Biochemist: The target is a LytTR family DNA-binding domain-containing protein from Ligilactobacillus animalis, with this sequence: MISLNSQAGKVYAITEHGSYQIKKKLYEVAELLSPDFVKISRSEFVNLNYLDHLELTVQGTIALKLKNGTTTFVARRCVKNLKERLGI

The starting antibody Fv, numbered sequentially along each chain, is: VH: EVKLVESGGGLVKLGGSLKLSCAASGFDFDIYGMSWVRQTPEKRLELVAAIDLIKNIPYYPDTVKGLFTISRDNAKNTLYLQMSRLKSEDTALYYCTRGDYDIETNEESSYWGQGTSVTVSS VL: DIVLTQSTSSLSASLGDRVTITCRASQDISNYLSWYQQRPDGTVKLLIYYASKLQSGVPSRFSGSGSGTDYSLTITNLEQEDIATYFCQQGVRYLQLTFGGGTKLEIK

A model of the two together, with the target as the first chain:
């Protein structure tokens, strides 16, 4: 599983094989995530094994470039923990 | 409450050196990009240095490249500006600034200190 | 290097007036344009970001518009506290900021 996110009140698991809705609340599913996952916003968790690299956006936020070619963004409140997990 | 307090300004002779400090409080210092912006006697605003939050990569405009050095000490929550070979054109009020964009609220913020005055005299 | 031009350096108006301050960029800056207010005591406050978005706590009589290379700040129903100098600032590349020359607003 690449990421876990919430969109319009619905929870999705993003995998290498597609996107799957989960009929549970985000915090309930998040409790079952392996230690490889990190919270990057109120609505999203990402598996660090799928992280390719980081970039800075025009507005100075952290963009995560994932190995599946997608990009997601880190909320300010999540940056401290992310930097600690990455050793930066 | 976010606070930025600049210090270290003063009168300095042409060709001299000066190190400015900016004490930051009320936020997690190491997760933000930071900048120094100066206001000249003509009231023009100019960026003189910036430092990013990931790799501490500095940016300098050509006017001060090779003369000014931005740095920070995350343990002390302090931003620095080392100025060298000072010219009359460097006379200004120097502000420490922190900008942010919050993707969860779609709000931008910008915090400025009160500034510290640098006067370069012959 | 991106140059911002505020063609009017000084502007006089009456209380209750509507004024518009312009800012022209030397190239397309894709709405990465902010407006700052500097009061006579030197304090600097963000008013508008991303060309038209109002910063929290800023009165709704301030508004921003424009795109590409041409941008404007409009102030309606001018009040005494609006005596200030107004600067545009671009940030199309992170940390590589430039500012307009400023427009000083005075109340008659």
């Amino acid at each position: 599983m690449i990421s876990l996110n919430s969109q319009a009140g619905k929870v999705y698991a993003i995998t290498e094989h597609g996107s799957y809705q989960i009929k549970k609340k985000l915090y309930e599913v998040a409790e079952l995530l392996s230690p490889d996952f990190v919270k990057i916003s109120r609505s999203e968790f990402v598996n660090l094994n799928y992280l390719d690299h980081l970039e800075l956006t025009v507005q100075g936020t952290i963009a995560l470039k994932l190995k599946n070619g997608t990009t997601t963004f880190v909320a300010r409140r999540c940056v401290k923990n992310l930097k600690e997990r990455l050793g930066i | 409450e976010v606070k930025l307090v600049e210090s270290g300004g003063g009168l300095v002779k042409l060709g001299g050196s000066l190190k400015l400090s900016c004490a930051a409080s009320g936020f997690d210092f190491d997760i933000y990009g930071m900048s120094w912006v100066r206001q000249t006697p003509e009231k023009r605003l100019e960026l003189v240095a910036a430092i990013d939050l990931i790799k501490n990569i500095p940016y300098y405009p050509d006017t001060v490249k090779g003369l000014f050095t931005i740095s920070r000490d995350n343990a002390k929550n302090t931003l620095y500006l080392q100025m060298s070979r000072l010219k009359s054109e460097d006379t200004a009020l120097y502000y420490c600034t922190r900008g942010d964009y919050d993707i969860e609220t779609n709000e931008e913020s910008s915090y400025w200190g009160q500034g510290t005055s640098v006067t370069v005299s012959s | 290097d991106i140059v911002l031009t505020q063609s009017t350096s000084s502007l006089s108006a009456s209380l209750g007036d509507r004024v518009t301050i312009t800012c022209r960029a030397s190239q397309d800056i894709s709405n990465y344009l902010s407006w700052y207010q500097q009061r006579p005591d030197g304090t600097v406050k963000l008013l508008i970001y991303y060309a038209s978005k109002l910063q929290s706590g800023v009165p709704s009589r301030f508004s921003g518009s424009g795109s590409g290379t041409d941008y404007s700040l409009t102030i309606t129903n001018l009040e005494q506290e609006d005596i200030a100098t107004y600067f545009c600032q671009q940030g199309v590349r992170y940390l590589q900021l430039t500012f307009g020359g400023g427009t000083k607003l005075e109340i008659k």

Structural biologist: All structures and binding outcomes here are computed, not measured.

Biochemist: What does VH K55L do in CDR-H2?

Structural biologist: Predicted affinity increases. Lys55 has no stable contact, whereas leucine rests against the target's Ile88, probably adding hydrophobic burial. This design becomes the current lead.

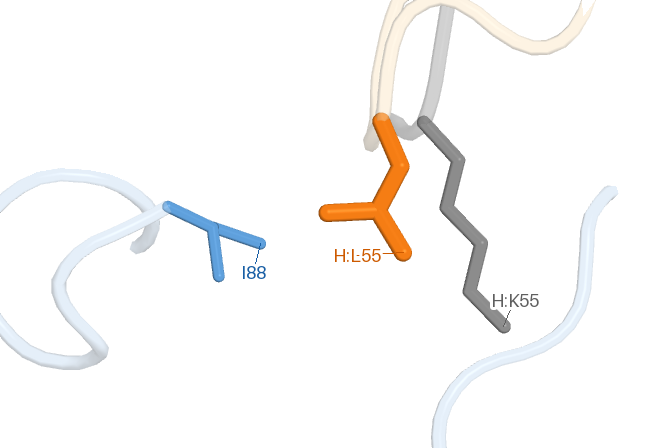
VH K55L beside target Ile88, with the old side chain gray, the new one orange and target residues blue. Only one of the repeated predictions is pictured each time, with dashes for its possible hydrogen bonds; only those that persist from model to model count as bonds in the text.

Biochemist: And VH D102S in CDR-H3 with VL Y94H in CDR-L3?

Structural biologist: The pair is a poorer predicted binder. Serine gives up Asp102's faint contact with target Arg76. Histidine keeps Tyr94's contacts with target Leu56 and Gly60 but loses Gln59. Either loss could be responsible.

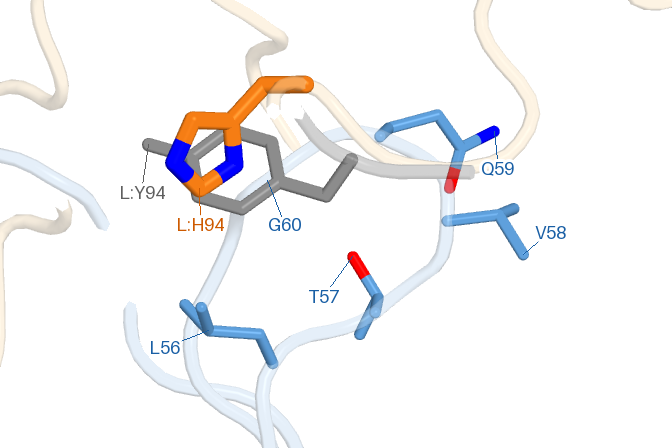
VL Y94H with target Leu56 through Gly60.

Biochemist: What about VH L55I with I103L in CDR-H3?

Structural biologist: The modelled interface deteriorates sharply. Ile55 still meets target Ile88, while Leu103 keeps Thr61, Phe73 and Ala75 but loses Val74. Side-chain branching may matter, though that small change hardly explains the drop.

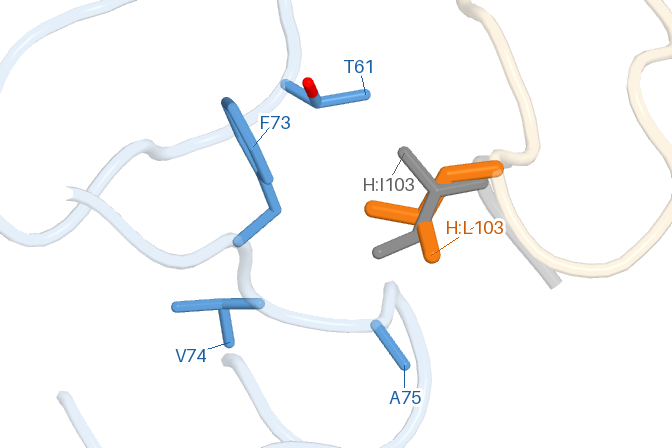
VH I103L with target Thr61, Phe73, Val74 and Ala75.

Biochemist: How does VH D30N fare in CDR-H1?

Structural biologist: Predicted affinity decreases steeply. The backbone hydrogen bond to target Lys83 survives, and the only contact lost is elsewhere, between VL Tyr94 and target Leu56. I infer that negative charge matters near the target's helical Lys80 and Lys83.

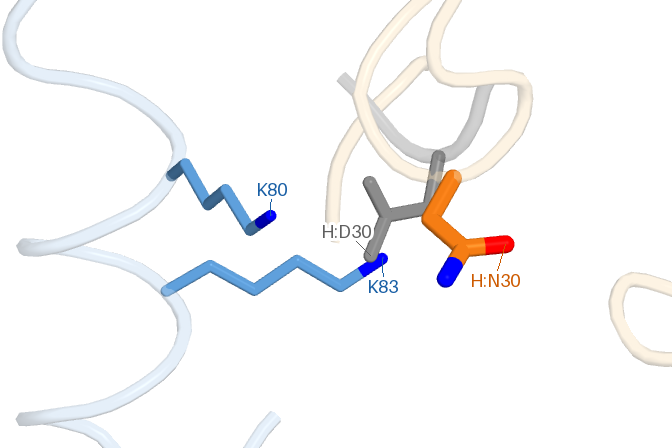
VH D30N with target Lys80 and Lys83.

Biochemist: Next comes VH E104N in CDR-H3, with VL Y94N.

Structural biologist: The predicted effect is strongly negative. In the current lead, Glu104 forms salt bridges with target Arg42 and Arg77, hydrogen-bonds to Arg42's backbone and touches Ala75, while Tyr94 covers Leu56, Gln59 and Gly60. The variant cannot be placed reliably, so its contacts are unknown.

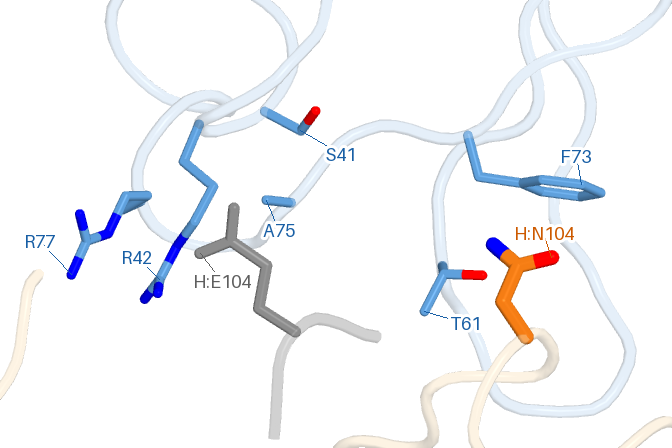
VH E104N overlaid on the earlier pose, with target residues including Arg42, Ala75 and Arg77.

Biochemist: And VH E104M alone?

Structural biologist: It is predicted to diminish binding greatly, again leaving the pose uncertain. Methionine has roughly glutamate's reach but no charge, which suggests the two target arginines need an acidic partner.

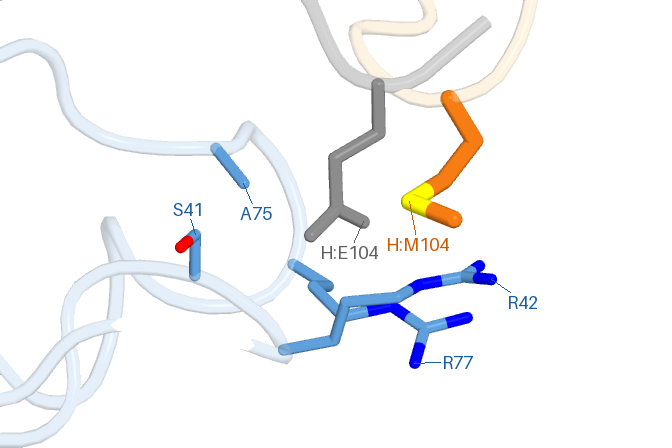
VH E104M overlaid on the earlier pose, with target Ser41, Arg42, Ala75 and Arg77.

Biochemist: What happens with VH G99Y and T105D, both in CDR-H3?

Structural biologist: The modelled interface improves, making this the current lead. Neither original residue has a lasting contact. Now Tyr99 grazes target Gln59, and Asp105 brushes Arg42 and Arg77, plausibly complementing their charge. VH Glu104 gains target Ser41 and VH Glu108 hydrogen-bonds to Gln59, although VH Ile103 loses Val74 and Ala75. The credit cannot be divided between the mutations.

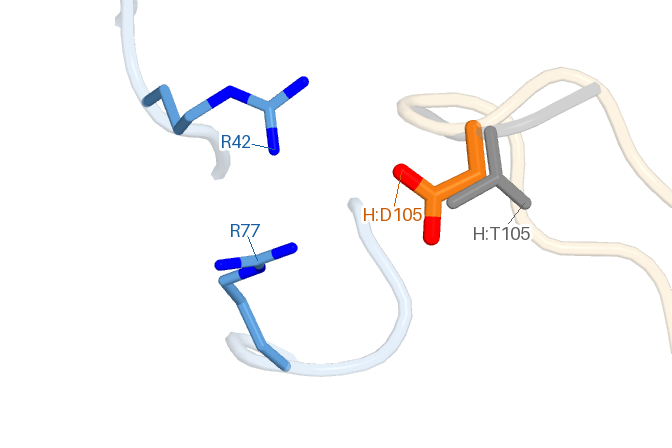
VH T105D with target Arg42 and Arg77.

Biochemist: What does VH I103S do?

Structural biologist: Predicted affinity decreases. Isoleucine sits against target Thr61 and Phe73, whereas serine only skims those two, Val74 and Ala75. It is probably too small and polar for this largely hydrophobic patch.

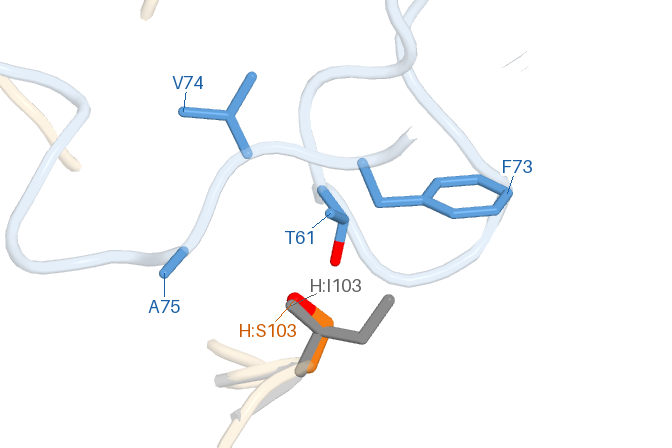
VH I103S with target Thr61, Phe73, Val74 and Ala75.

Biochemist: And VH Y32T in CDR-H1 with L53I in CDR-H2?

Structural biologist: The predicted effect is negative. Threonine replaces the ring's packing on target Arg76 with a hydrogen bond. Ile53 preserves leucine's contacts with target Leu56, Ile62 and Lys83. Elsewhere, VH Arg98 comes close to Arg76, VH Asp30 loses a salt bridge to Lys80, and VH Glu108 loses its bond to Gln59. Charge repulsion and lost polar contacts may outweigh the new bond.

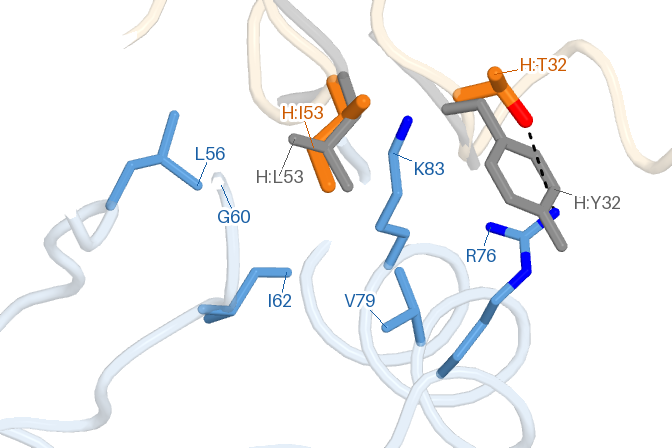
VH Y32T and L53I with target residues including Leu56, Ile62, Arg76 and Lys83.

Biochemist: What about VH D28F in CDR-H1 with I103L?

Structural biologist: This is a poorer predicted binder. Phe28 still lies against target Lys80 but cannot keep aspartate's salt bridge. Leu103 retains target Phe73 and trades Thr61 for Val74 and Ala75, while VH Asp102 stops packing against Arg76. The missing charge is a plausible cause, but is not isolated.

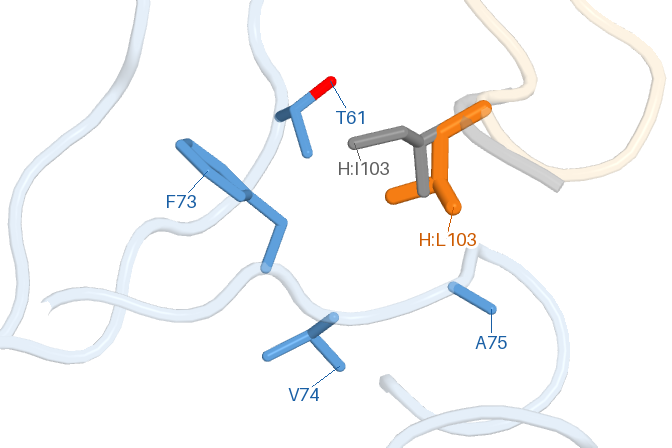
VH I103L with target Thr61, Phe73, Val74 and Ala75.

Biochemist: In CDR-L3, how do VL G91R and Y94P fare together?

Structural biologist: They are predicted to boost binding, and this becomes the current lead. Arg91, like glycine, only grazes target Val58. Pro94 keeps Leu56 and Val58, exchanging Gln59 and Gly60 for Thr57. In VH, Tyr101 gains target Thr61, and Ile103 swaps Thr61 for Val74 and Ala75, while Leu53 loses Leu56 and Asp30 loses its Lys80 salt bridge. Proline may stiffen the loop favorably, but neither mutation is tested alone.

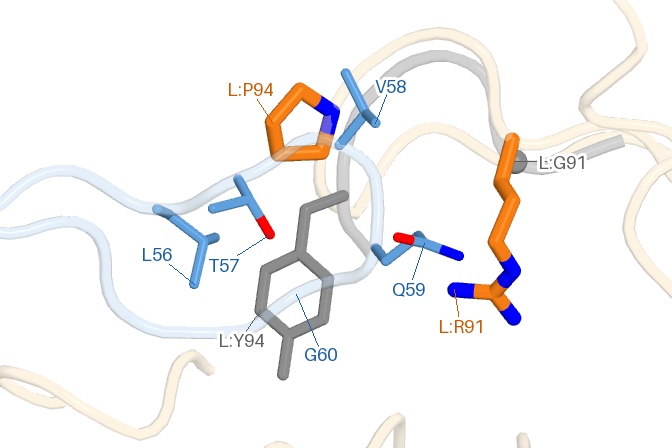
VL G91R and Y94P with target Leu56 through Gly60.

Biochemist: And VL Q55G in CDR-L2?

Structural biologist: Predicted affinity is essentially unchanged. Neither residue engages the target, and a new contact between VH Ile54 and target Glu55 brings no evident benefit. The current lead stays.

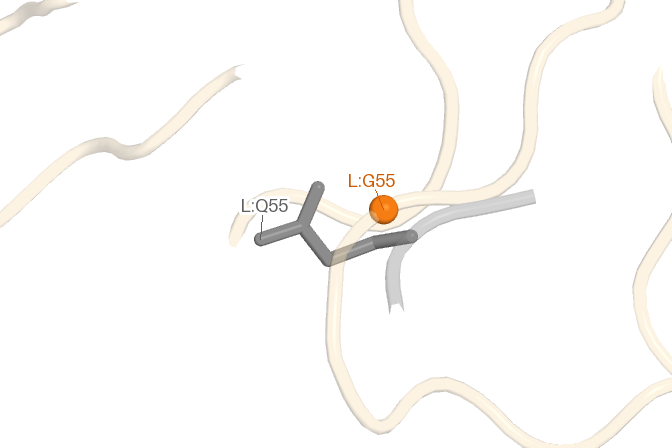
VL Q55G, with no target residue near enough to draw.

Biochemist: What does VH I54M do in CDR-H2?

Structural biologist: The predicted effect is neutral, so Ile54 is retained. Methionine keeps isoleucine's contacts with the target's strand residues Leu54, Leu56 and Ile62 and adds Glu55. It seems to cover this hydrophobic surface about equally well.

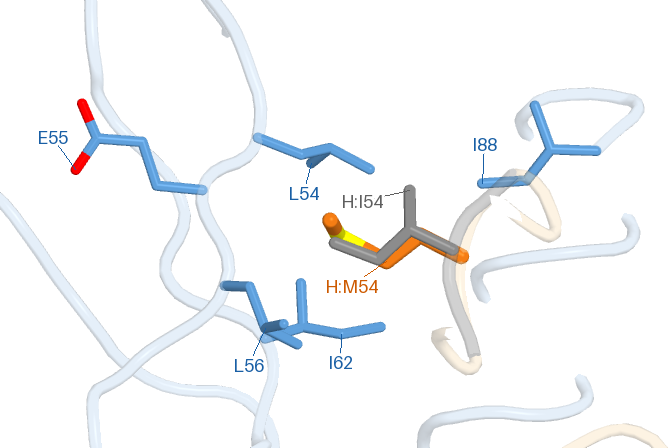
VH I54M with target Leu54, Glu55, Leu56, Ile62 and Ile88.

Biochemist: And VH Y101F with E104L, in CDR-H3?

Structural biologist: The modelled interface deteriorates severely. Phe101 keeps target Gln59 but loses Thr61. Leu104 retains only Ala75, giving up Ser41 and all bonds to Arg42 and Arg77. VH Ile31 gains packing on target Arg76, while VH Ile103 loses Val74. Given E104M, losing glutamate is the likely main cause.

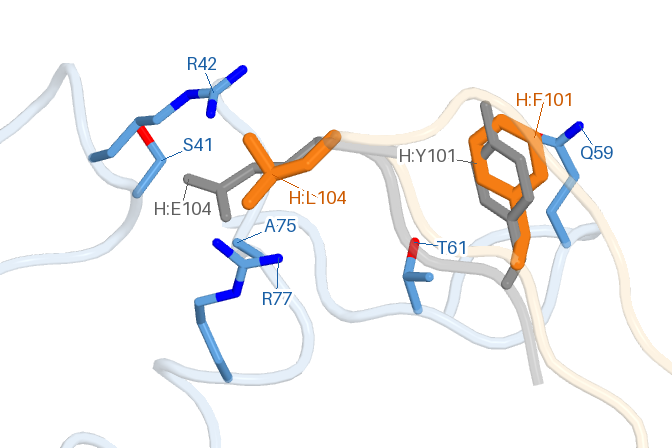
VH Y101F and E104L with target residues including Arg42, Gln59, Thr61 and Arg77.

Biochemist: How about VH I54V?

Structural biologist: Predicted affinity decreases. Valine reaches target Ile62 but no longer Leu54 or Leu56. VH Asp102 also loses its packing and hydrogen bond with target Arg76, although VH Ile31 gains packing there. Since methionine is tolerated, valine is probably too short.

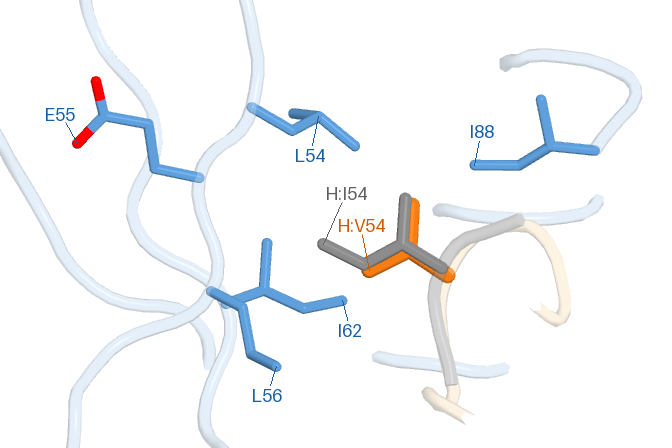
VH I54V with target Leu54, Glu55, Leu56, Ile62 and Ile88.

Biochemist: Which design is best overall?

Structural biologist: The one carrying VH K55L, G99Y and T105D with VL G91R and Y94P. It is a far better predicted binder than the start, with a moderately confident interface. Its sequence is: VH: EVKLVESGGGLVKLGGSLKLSCAASGFDFDIYGMSWVRQTPEKRLELVAAIDLILNIPYYPDTVKGLFTISRDNAKNTLYLQMSRLKSEDTALYYCTRYDYDIEDNEESSYWGQGTSVTVSS VL: DIVLTQSTSSLSASLGDRVTITCRASQDISNYLSWYQQRPDGTVKLLIYYASKLQSGVPSRFSGSGSGTDYSLTITNLEQEDIATYFCQQRVRPLQLTFGGGTKLEIK

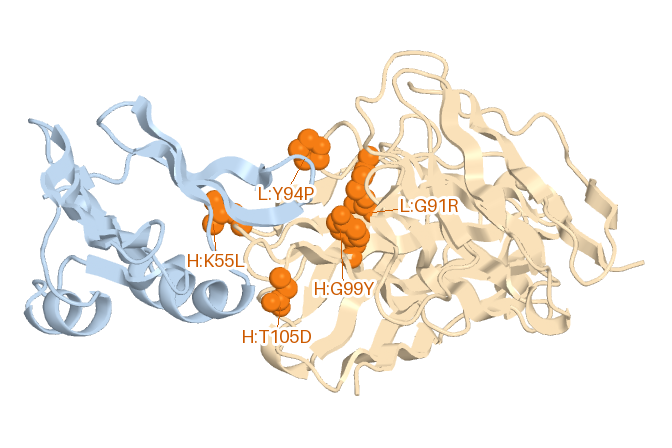
The final complex, with the target pale blue, the binder pale orange and side chains that differ from the start as orange spheres.

Biochemist: What does this target want from a binder?

Structural biologist: The predictions favor acidic residues facing its basic ones, above all VH Glu104 at target Arg42 and Arg77. VH Asp28 and Asp30 suit Lys80 and Lys83, while VH Asp100, Asp102 and the Tyr32 ring engage Arg76.

They also favor sizeable hydrophobic side chains: isoleucine or methionine at VH 54 against target Leu54, Leu56 and Ile62, VH Leu55 against Ile88, and VH Ile103 against Phe73, Val74 and Ala75. VL Pro94 near target Leu56 and Val58, and VH Tyr99 near Gln59, are supported only as parts of paired mutations.

The changes to avoid, by these predictions, are neutralizing VH Glu104 or Asp30, shrinking VH Ile54 or Ile103, and probably bringing positive charge close to target Arg76.